We started from an 85-residue helical minibinder that had no well-defined place to sit on its target, the large ribosomal subunit protein uL11 of Aeropyrum pernix. Every structure and every effect on binding here was predicted by computation, not measured.

The target was this: MVKGSQVKPSTTELLLKAVSAKAPSGDPIHQKIGDLPFEKIVEIAIEKKPDLLAKTLKAAVKTILGSARSIGVTVDGKDPKEVTRQVDEGVYDAVLAKYEEKWEEAEG

And the starting binder was this: QSLKEAGKYFSAMVKYITKKIRGIFSKEERYRIYDFLNDWYKEVKNKARKEIYKKAANEFLDVLLKTKDLEKAKEVLEDIKKELQ

Folding the sequences together gives this model.
């Protein structure tokens, strides 16, 4: 029995903690529970690297953005769907470059 | 769309610069470079086409690697930005 895997917070728990919310939105489309800066999404993606199937930081970030959308968290004041599109367009590439080495060094 | 194209060219620029500076500059120095590139991109976006992004990457690196002076390399990109205004 590996005790460590049982104490790791889920992506949802990390997002909720970051926005200081107790529970996901019951209506994520119409009832937002908080907003996070994009860099916080990147930090969560790196922390969750061992639990994600993503092979790249960009892919991991998009997974965390999907989780944020599902619970009603916005990112940089925008719907995570829009932020995901901007990630694909390269808008955040210099920000992501700051974390690429941290991502490569992260256990996973 | 033109913003999507600009993002792709910027992505290529960042990747190229990152490869060339890795192992030469400290993490702290590289972070300052990335912060500057991001701020520069926010002002440039789709005002520039592919060839300007390629020029920016090459000239920035040429100055940065020859002088090891980030402030001189920044001036290159600021000059390119001013020409787009």
């Amino acid at each position: 029995m590996v005790k460590g895997s049982q104490v790791k917070p889920s992506t949802t728990e990390l997002l909720l903690k970051a926005v200081s919310a107790k529970a996901p939105s019951g209506d994520p489309i119409h009832q937002k529970i908080g907003d996070l800066p994009f860099e916080k999404i990147v930090e969560i993606a790196i922390e969750k690297k061992p639990d994600l199937l993503a092979k790249t930081l960009k892919a991991a970030v998009k997974t965390i953005l999907g989780s944020a959308r599902s619970i009603g968290v916005t990112v940089d004041g925008k719907d995570p769907k829009e932020v995901t599109r901007q990630v694909d367009e390269g808008v955040y590439d210099a920000v992501l470059a700051k974390y690429e080495e941290k991502w490569e060094e992260a256990e996973g | 769309q033109s913003l999507k194209e600009a993002g792709k060219y910027f992505s290529a620029m960042v990747k190229y610069i990152t490869k060339k500076i890795r192992g030469i500059f400290s993490k702290e120095e590289r972070y300052r470079i990335y912060d500057f590139l991001n701020d520069w991109y926010k002002e440039v976006k789709n005002k520039a086409r592919k060839e300007i992004y390629k020029k920016a990457a090459n000239e920035f690196l040429d100055v940065l690697l020859k002088t090891k002076d980030l402030e001189k390399a920044k001036e290159v990109l600021e000059d390119i930005k001013k020409e787009l205004q």

All mutations were made in the binder. Each variant was built on, and compared with, the best design so far, which I'll call the reference.

Against the target, D39E+N46P made for a slightly worse predicted binder. It lengthened an acidic side chain in helix 2 and put a rigid proline into a loop. Neither the old design nor the new one docked convincingly, so no contacts could explain the difference.

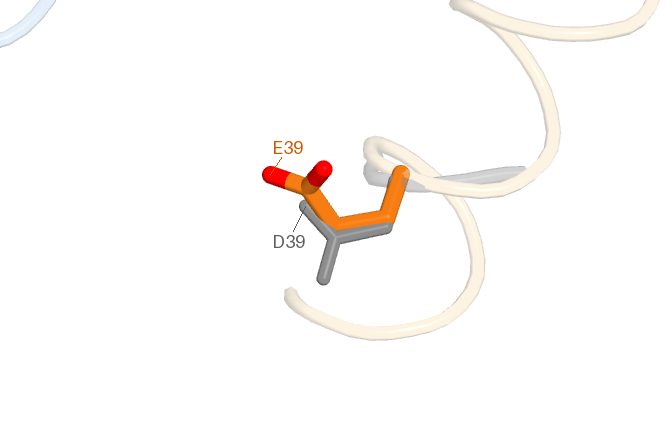
D39E, with the old binder overlaid on the new pose and no target residue near enough to draw; close-ups show old side chains in gray, new ones in orange and target residues in blue. Here and below, any dashes link polar atoms that lie close in one sampled model; the text follows the consensus of the predictions, so the two can differ.

The G7L+E51D+Y53F variant was expected to bind less strongly. Helix 1 gained a hydrophobic side chain, while in helix 3 an acid was shortened and an aromatic ring lost its hydroxyl. The binder's placement remained uncertain.

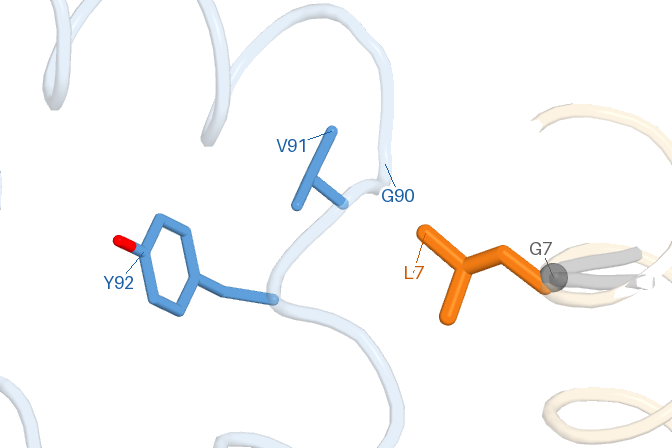
G7L with target Gly90, Val91 and Tyr92, the old binder overlaid on the new pose.

Modelled binding by K8D+S11N+D35Q trailed that of the reference. This reversed a charge and replaced a hydroxyl with an amide in helix 1, and neutralized an acid in helix 2. Again there was no reliable interface to interpret.

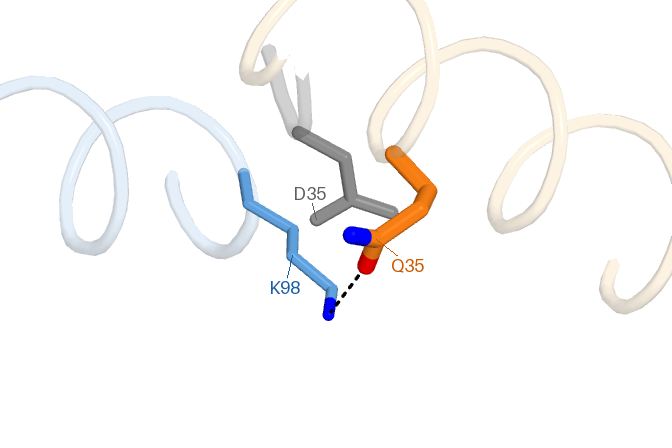
D35Q with target Lys98.

For binding to the target, Q1Y+R22N was predicted to be harmful. Both mutations lay in loops, one adding an aromatic ring and the other removing a positive charge, and the binder still found no definite site.

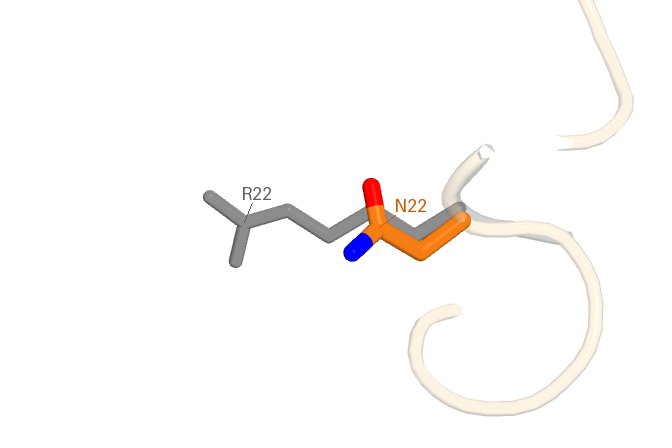
R22N, the old binder overlaid on the new pose, with no target residue in drawing range.

Y31N+N46E made for an essentially unchanged binder in the calculations. A small amide replaced a ring in helix 2, and a loop gained a negative charge. The docking stayed unresolved, and the starting design remained the reference.

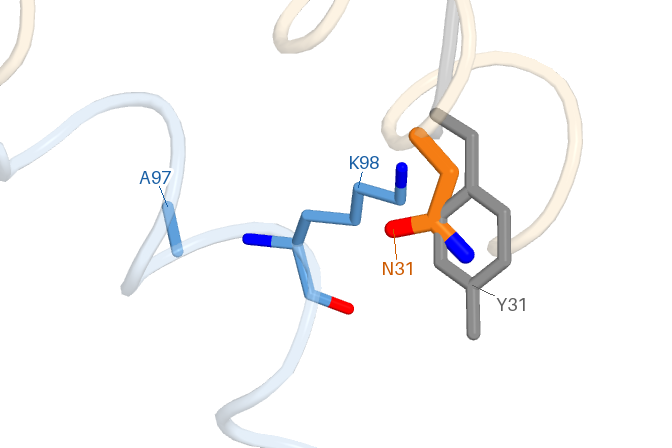
Y31N with target Ala97 and Lys98.

The K4R+Y53I variant was predicted to bind far more strongly, and it became the reference. We now had a credible complex, with binder helices 1 and 2 lying against a mostly helical stretch of the target, roughly from Glu89 to Glu101. Yet Arg4, in helix 1, only grazed target Glu89, and Ile53, in helix 3, made no lasting contact with the target. Those contacts hardly explained so large a gain. Arginine may have suited the acidic surroundings, or isoleucine may have adjusted how the binder's own helices packed, but the two arrived together and neither could take the credit alone.

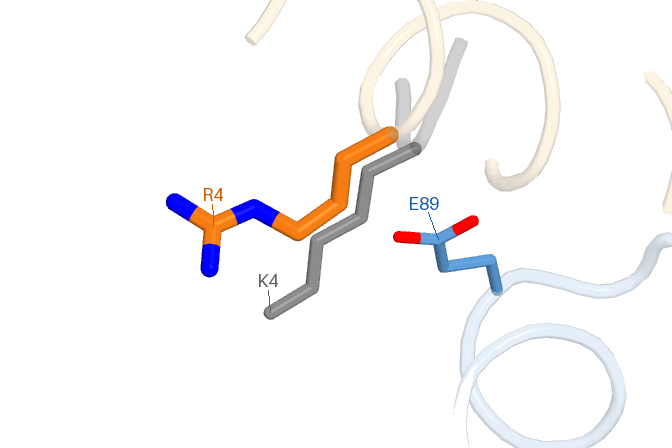
K4R with target Glu89.

Computed binding by V14K+K27Y fell far behind that of the reference. Binder Val14, in helix 1, had rested against target Asp93 and Ala94, while binder Lys27, in helix 2, had brushed target Glu101. With both replaced, the defined docking disappeared. You might expect a lysine to be welcome near an aspartate, but a long, charged side chain may have fitted poorly where a compact valine had packed. Losing the charge at position 27 could also have mattered.

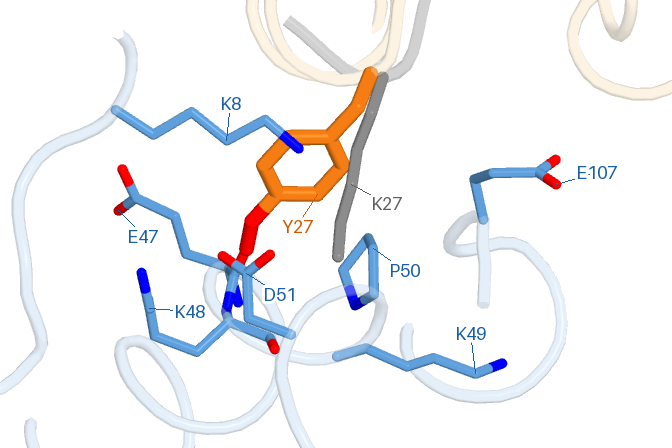
K27Y with target Lys8, Glu47, Lys48, Lys49, Pro50, Asp51 and Glu107, the old binder overlaid on the new pose.

For predicted binding, G7P+Y34I was very harmful. Binder Gly7 had lightly touched target Glu89 and Gly90, and binder Tyr34 had lain against target Ala97 and Lys98. The variant could no longer be placed with any certainty. Proline lacks the backbone hydrogen that a helix uses for hydrogen bonding, so it may have distorted helix 1, although the branched isoleucine in helix 2 could have shared the blame.

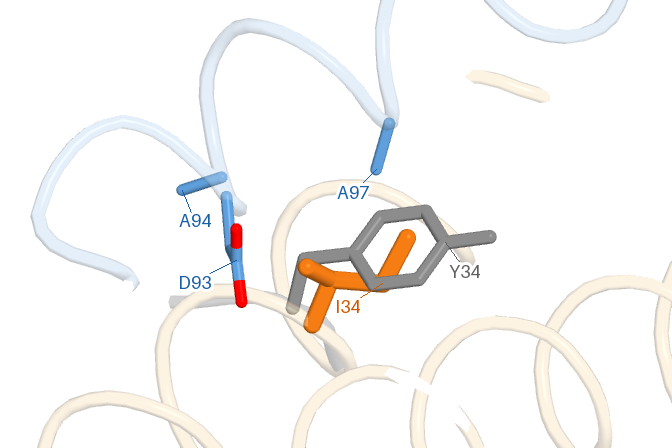
Y34I with target Asp93, Ala94 and Ala97, the old binder overlaid on the new pose.

Against the target, Y31N+Y34L made for a better predicted binder, and both helix 2 mutations were carried forward. Asn31 leaned on target Lys98, as the tyrosine had. Leu34 kept the contacts with target Ala97 and Lys98 and also reached Ala94. Alanine methyl groups and the hydrocarbon stem of a lysine offer a plausible seat for leucine. Elsewhere, binder Lys27 gained a hydrogen bond to the backbone of target Lys98, while binder Val14 lost touch with target Asp93 and binder Lys42 lost its salt bridge to target Asp76. The benefit belonged to the pair, and perhaps to that wider resettling.

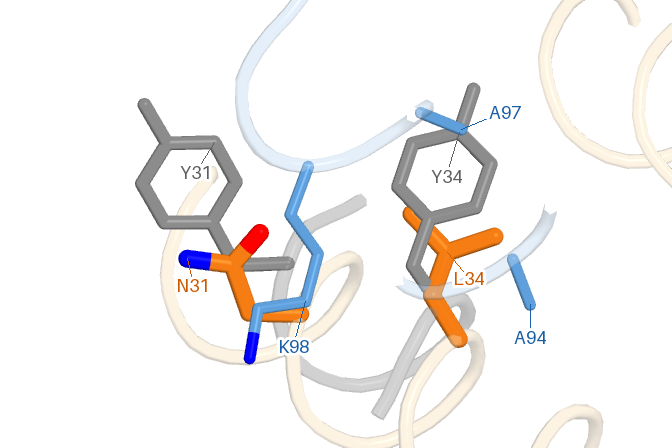
Y31N+Y34L with target Ala94, Ala97 and Lys98.

The R4L+K45R+K82E variant was expected to bind about as strongly as this new reference, and was not kept. Binder Arg4 had by now been skimming target Asp88, whereas Leu4 settled against target Glu89. In helix 2, Arg45 preserved the lysine's contact with target Val91 and added a salt bridge to target Glu89. Position 82, in helix 4, stayed out of the interface, and binder Val14 regained target Asp93. So extra contacts did not automatically improve the prediction.

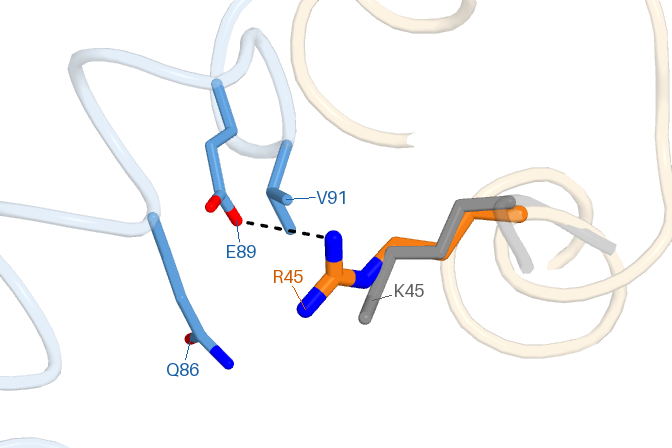
K45R with target Gln86, Glu89 and Val91.

Modelled binding by L34Y+Y41F resembled that of the reference, which stayed in place. The restored Tyr34 covered target Ala94, Ala97 and Lys98, just as leucine had. Further along helix 2, Phe41 kept the contact with target Val91, suggesting that the ring mattered more than the hydroxyl. Other changes may have cancelled out. Among them, binder Lys8 gained a backbone hydrogen bond with target Glu89, but binder Lys27 lost its hydrogen bond and binder Arg4 approached the like charge of target Arg85. Leucine was evidently not the only workable residue at position 34.

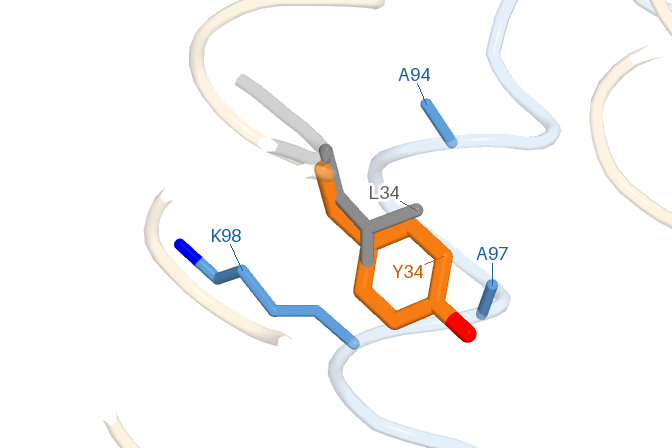
L34Y with target Ala94, Ala97 and Lys98.

For binding to the target, Y16R+K45R+I53F was computed to be harmful. Arg45 again bridged to target Glu89 while touching Val91, and binder positions 16 and 53 had no persistent target contact before or after. But look at helix 1. Its Phe10 moved from target Ala94 to Asp93, its Ser11 lost a hydrogen bond to target Asp93, and its Val14 came off target Ala94. A new salt bridge from binder Arg4 and a hydrogen bond from binder Asn38 apparently did not compensate. Mutations outside the interface may have shifted the helix indirectly.

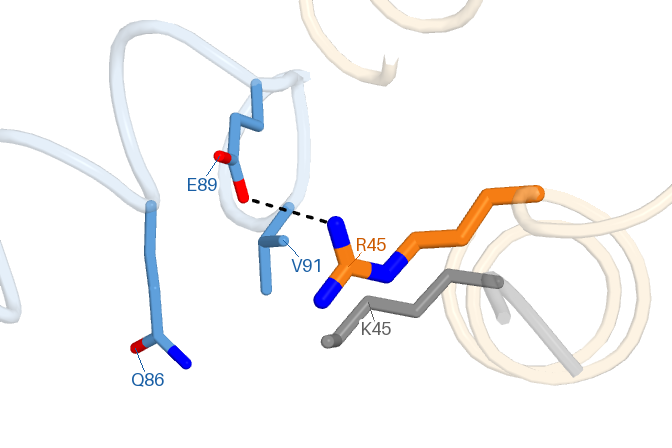
K45R with Gln86, Glu89 and Val91 of the target.

R4L+K45R made for a practically unchanged predicted binder and was set aside. Leu4 again lay against target Glu89, and Arg45 added its salt bridge to that residue. Binder Val14 recovered target Asp93, and binder Lys42 paired with target Asp76. Since the outcome was similar with and without K82E, that charge reversal seemed to matter little.

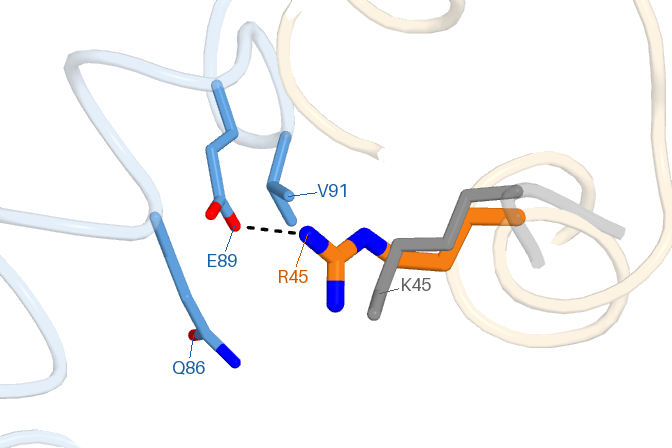
K45R alongside target Gln86, Glu89 and Val91.

The L37R+N38F variant was predicted to bind far less strongly. In binder helix 2, Leu37 had just reached target Ala94, and Asn38 had sat against target Val95. Afterwards, no dependable arrangement remained. A charged arginine beside that nonpolar patch, a bulky phenyl ring in place of a small amide, or both, may have disrupted the fit.

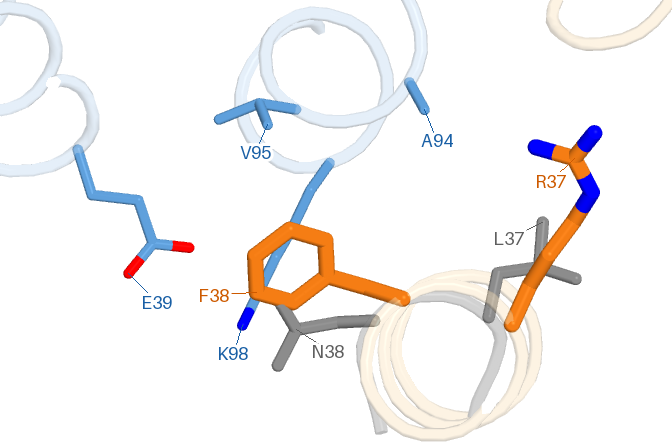
L37R+N38F with target Glu39, Ala94, Val95 and Lys98, the old binder overlaid on the new pose.

Computed binding by S11N+K42M trailed that of the reference by a wide margin. Binder Ser11 had hydrogen-bonded to target Asp93, and binder Lys42, in helix 2, had stretched across target Val91 and Tyr92. Here too the docking became uncertain. Asparagine can also donate a hydrogen bond, but its longer reach may have been unsuitable, while methionine kept the lysine's long shape without its charge. The two effects could not be separated.

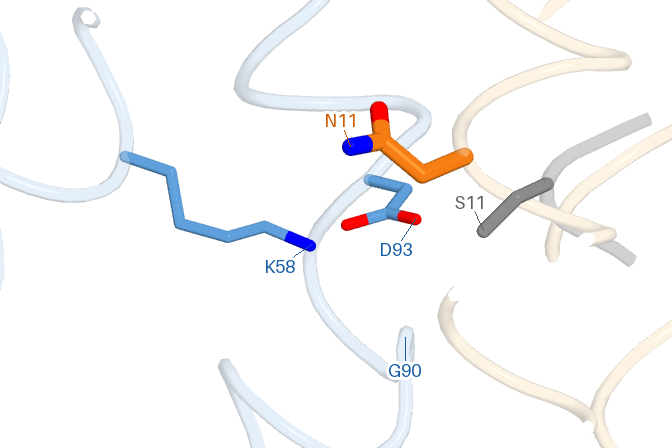
S11N with target Lys58, Gly90 and Asp93.

For modelled binding, R4K+L34F was detrimental. Lys4 lay against target Glu89 where arginine had skimmed Asp88, and Phe34 met the same three target residues as leucine. However, binder Lys27 lost its hydrogen bond and binder Lys42 came away from target Val91 and Tyr92, although binder Val14 regained target Asp93. Tyrosine had been tolerated at position 34 with some of the same losses, so ring size alone was a poor explanation, and the return to Lys4 may have contributed.

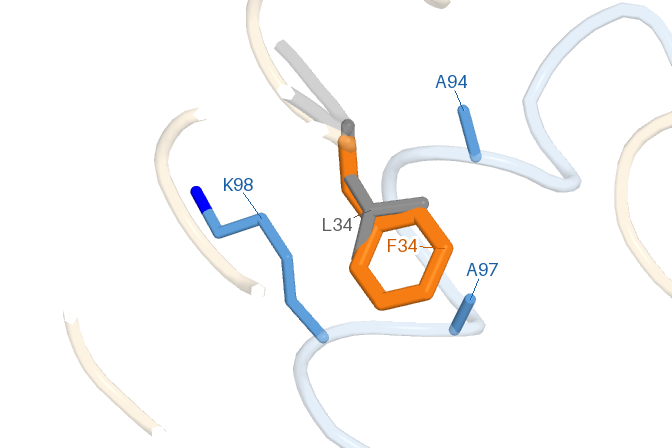
L34F with target Ala94, Ala97 and Lys98.

Against the target, K8R+N38H+K45R made for a better predicted binder, and it became the reference. Where Asn38 had touched only target Val95, His38 nestled against target Val91, Tyr92 and Val95 and hydrogen-bonded to the backbone of Val91. Arg45 formed its familiar salt bridge with target Glu89, position 8 in helix 1 had no stable contact either way, and binder Lys42 gave up its packing. Histidine offers both a flat ring and a hydrogen-bond donor, which phenylalanine cannot. Since earlier variants containing K45R had brought no gain, His38 was a tempting explanation, but no variant isolated it.

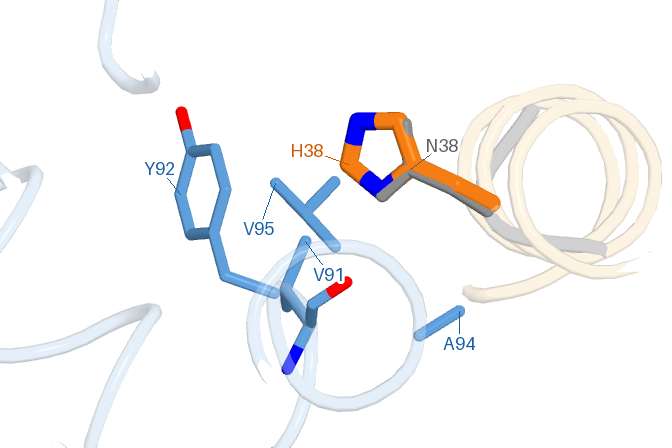
N38H with target Val91, Tyr92, Ala94 and Val95.

The G7L+F10Y+K42L variant was expected to bind much less strongly. Leu7 pressed on target Glu89 and Val91, where glycine had made only glancing contacts. Binder Phe10 had packed against target Ala94, but Tyr10 merely grazed that residue, Gly90 and Val91. Leu42, like the lysine, scarcely reached target Val91. Binder His38 and Tyr41 both lost their packing on that valine, and the salt bridge to target Glu89 passed from binder Arg45 to Arg4. Added bulk on helix 1 may have levered helix 2 away.

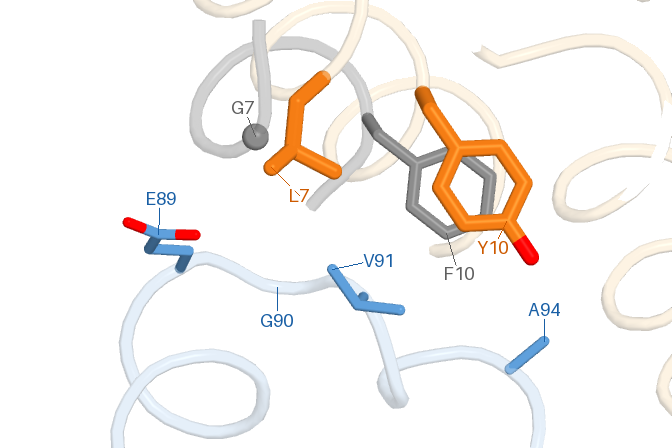
G7L+F10Y with target Glu89, Gly90, Val91 and Ala94.

The best design overall therefore carried K4R+K8R+Y31N+Y34L+N38H+K45R+Y53I. It had a confidently modelled interface and was predicted to bind far better than the starting design.

Its sequence was this: QSLREAGRYFSAMVKYITKKIRGIFSKEERNRILDFLHDWYKEVRNKARKEIIKKAANEFLDVLLKTKDLEKAKEVLEDIKKELQ

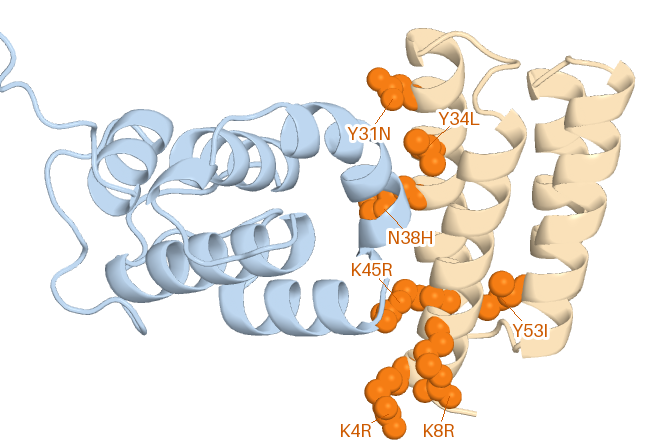
The whole final complex, with the target in pale blue, the binder in pale orange and the side chains that differ from the start as orange spheres.

So what did this target want from a binder? The predictions favored two helices covering its nonpolar patch of Val91, Tyr92, Ala94, Val95 and Ala97, with polar partners for the charges around it. On binder helix 1, that meant a tiny Gly7, hydrophobic Phe10 and Val14 against target Ala94, and a small hydrogen-bond donor, Ser11, for target Asp93.

On binder helix 2, they favored a polar ring at position 38, an aromatic ring at 41 against target Val91, and leucine at 34, though tyrosine was tolerated there alongside Y41F. At one end, binder Arg45 paired with target Glu89, a bridge that did not guarantee a gain. At the other, binder Lys27, Asn31 and Asp35 held target Lys98 through a hydrogen bond to its backbone, packing and a salt bridge, respectively. Binder Arg4 and Ile53 were worth keeping as a pair, despite having little direct contact.

The predictions disfavored combinations that put proline or extra bulk on the contact face of helix 1, brought charge to binder positions 14 or 37, or replaced the hydrogen-bonding Ser11. Each of those warnings came from mutations made together, but they pointed the same way: preserve the close fit of both helices, because a new contact on one could cost several on the other.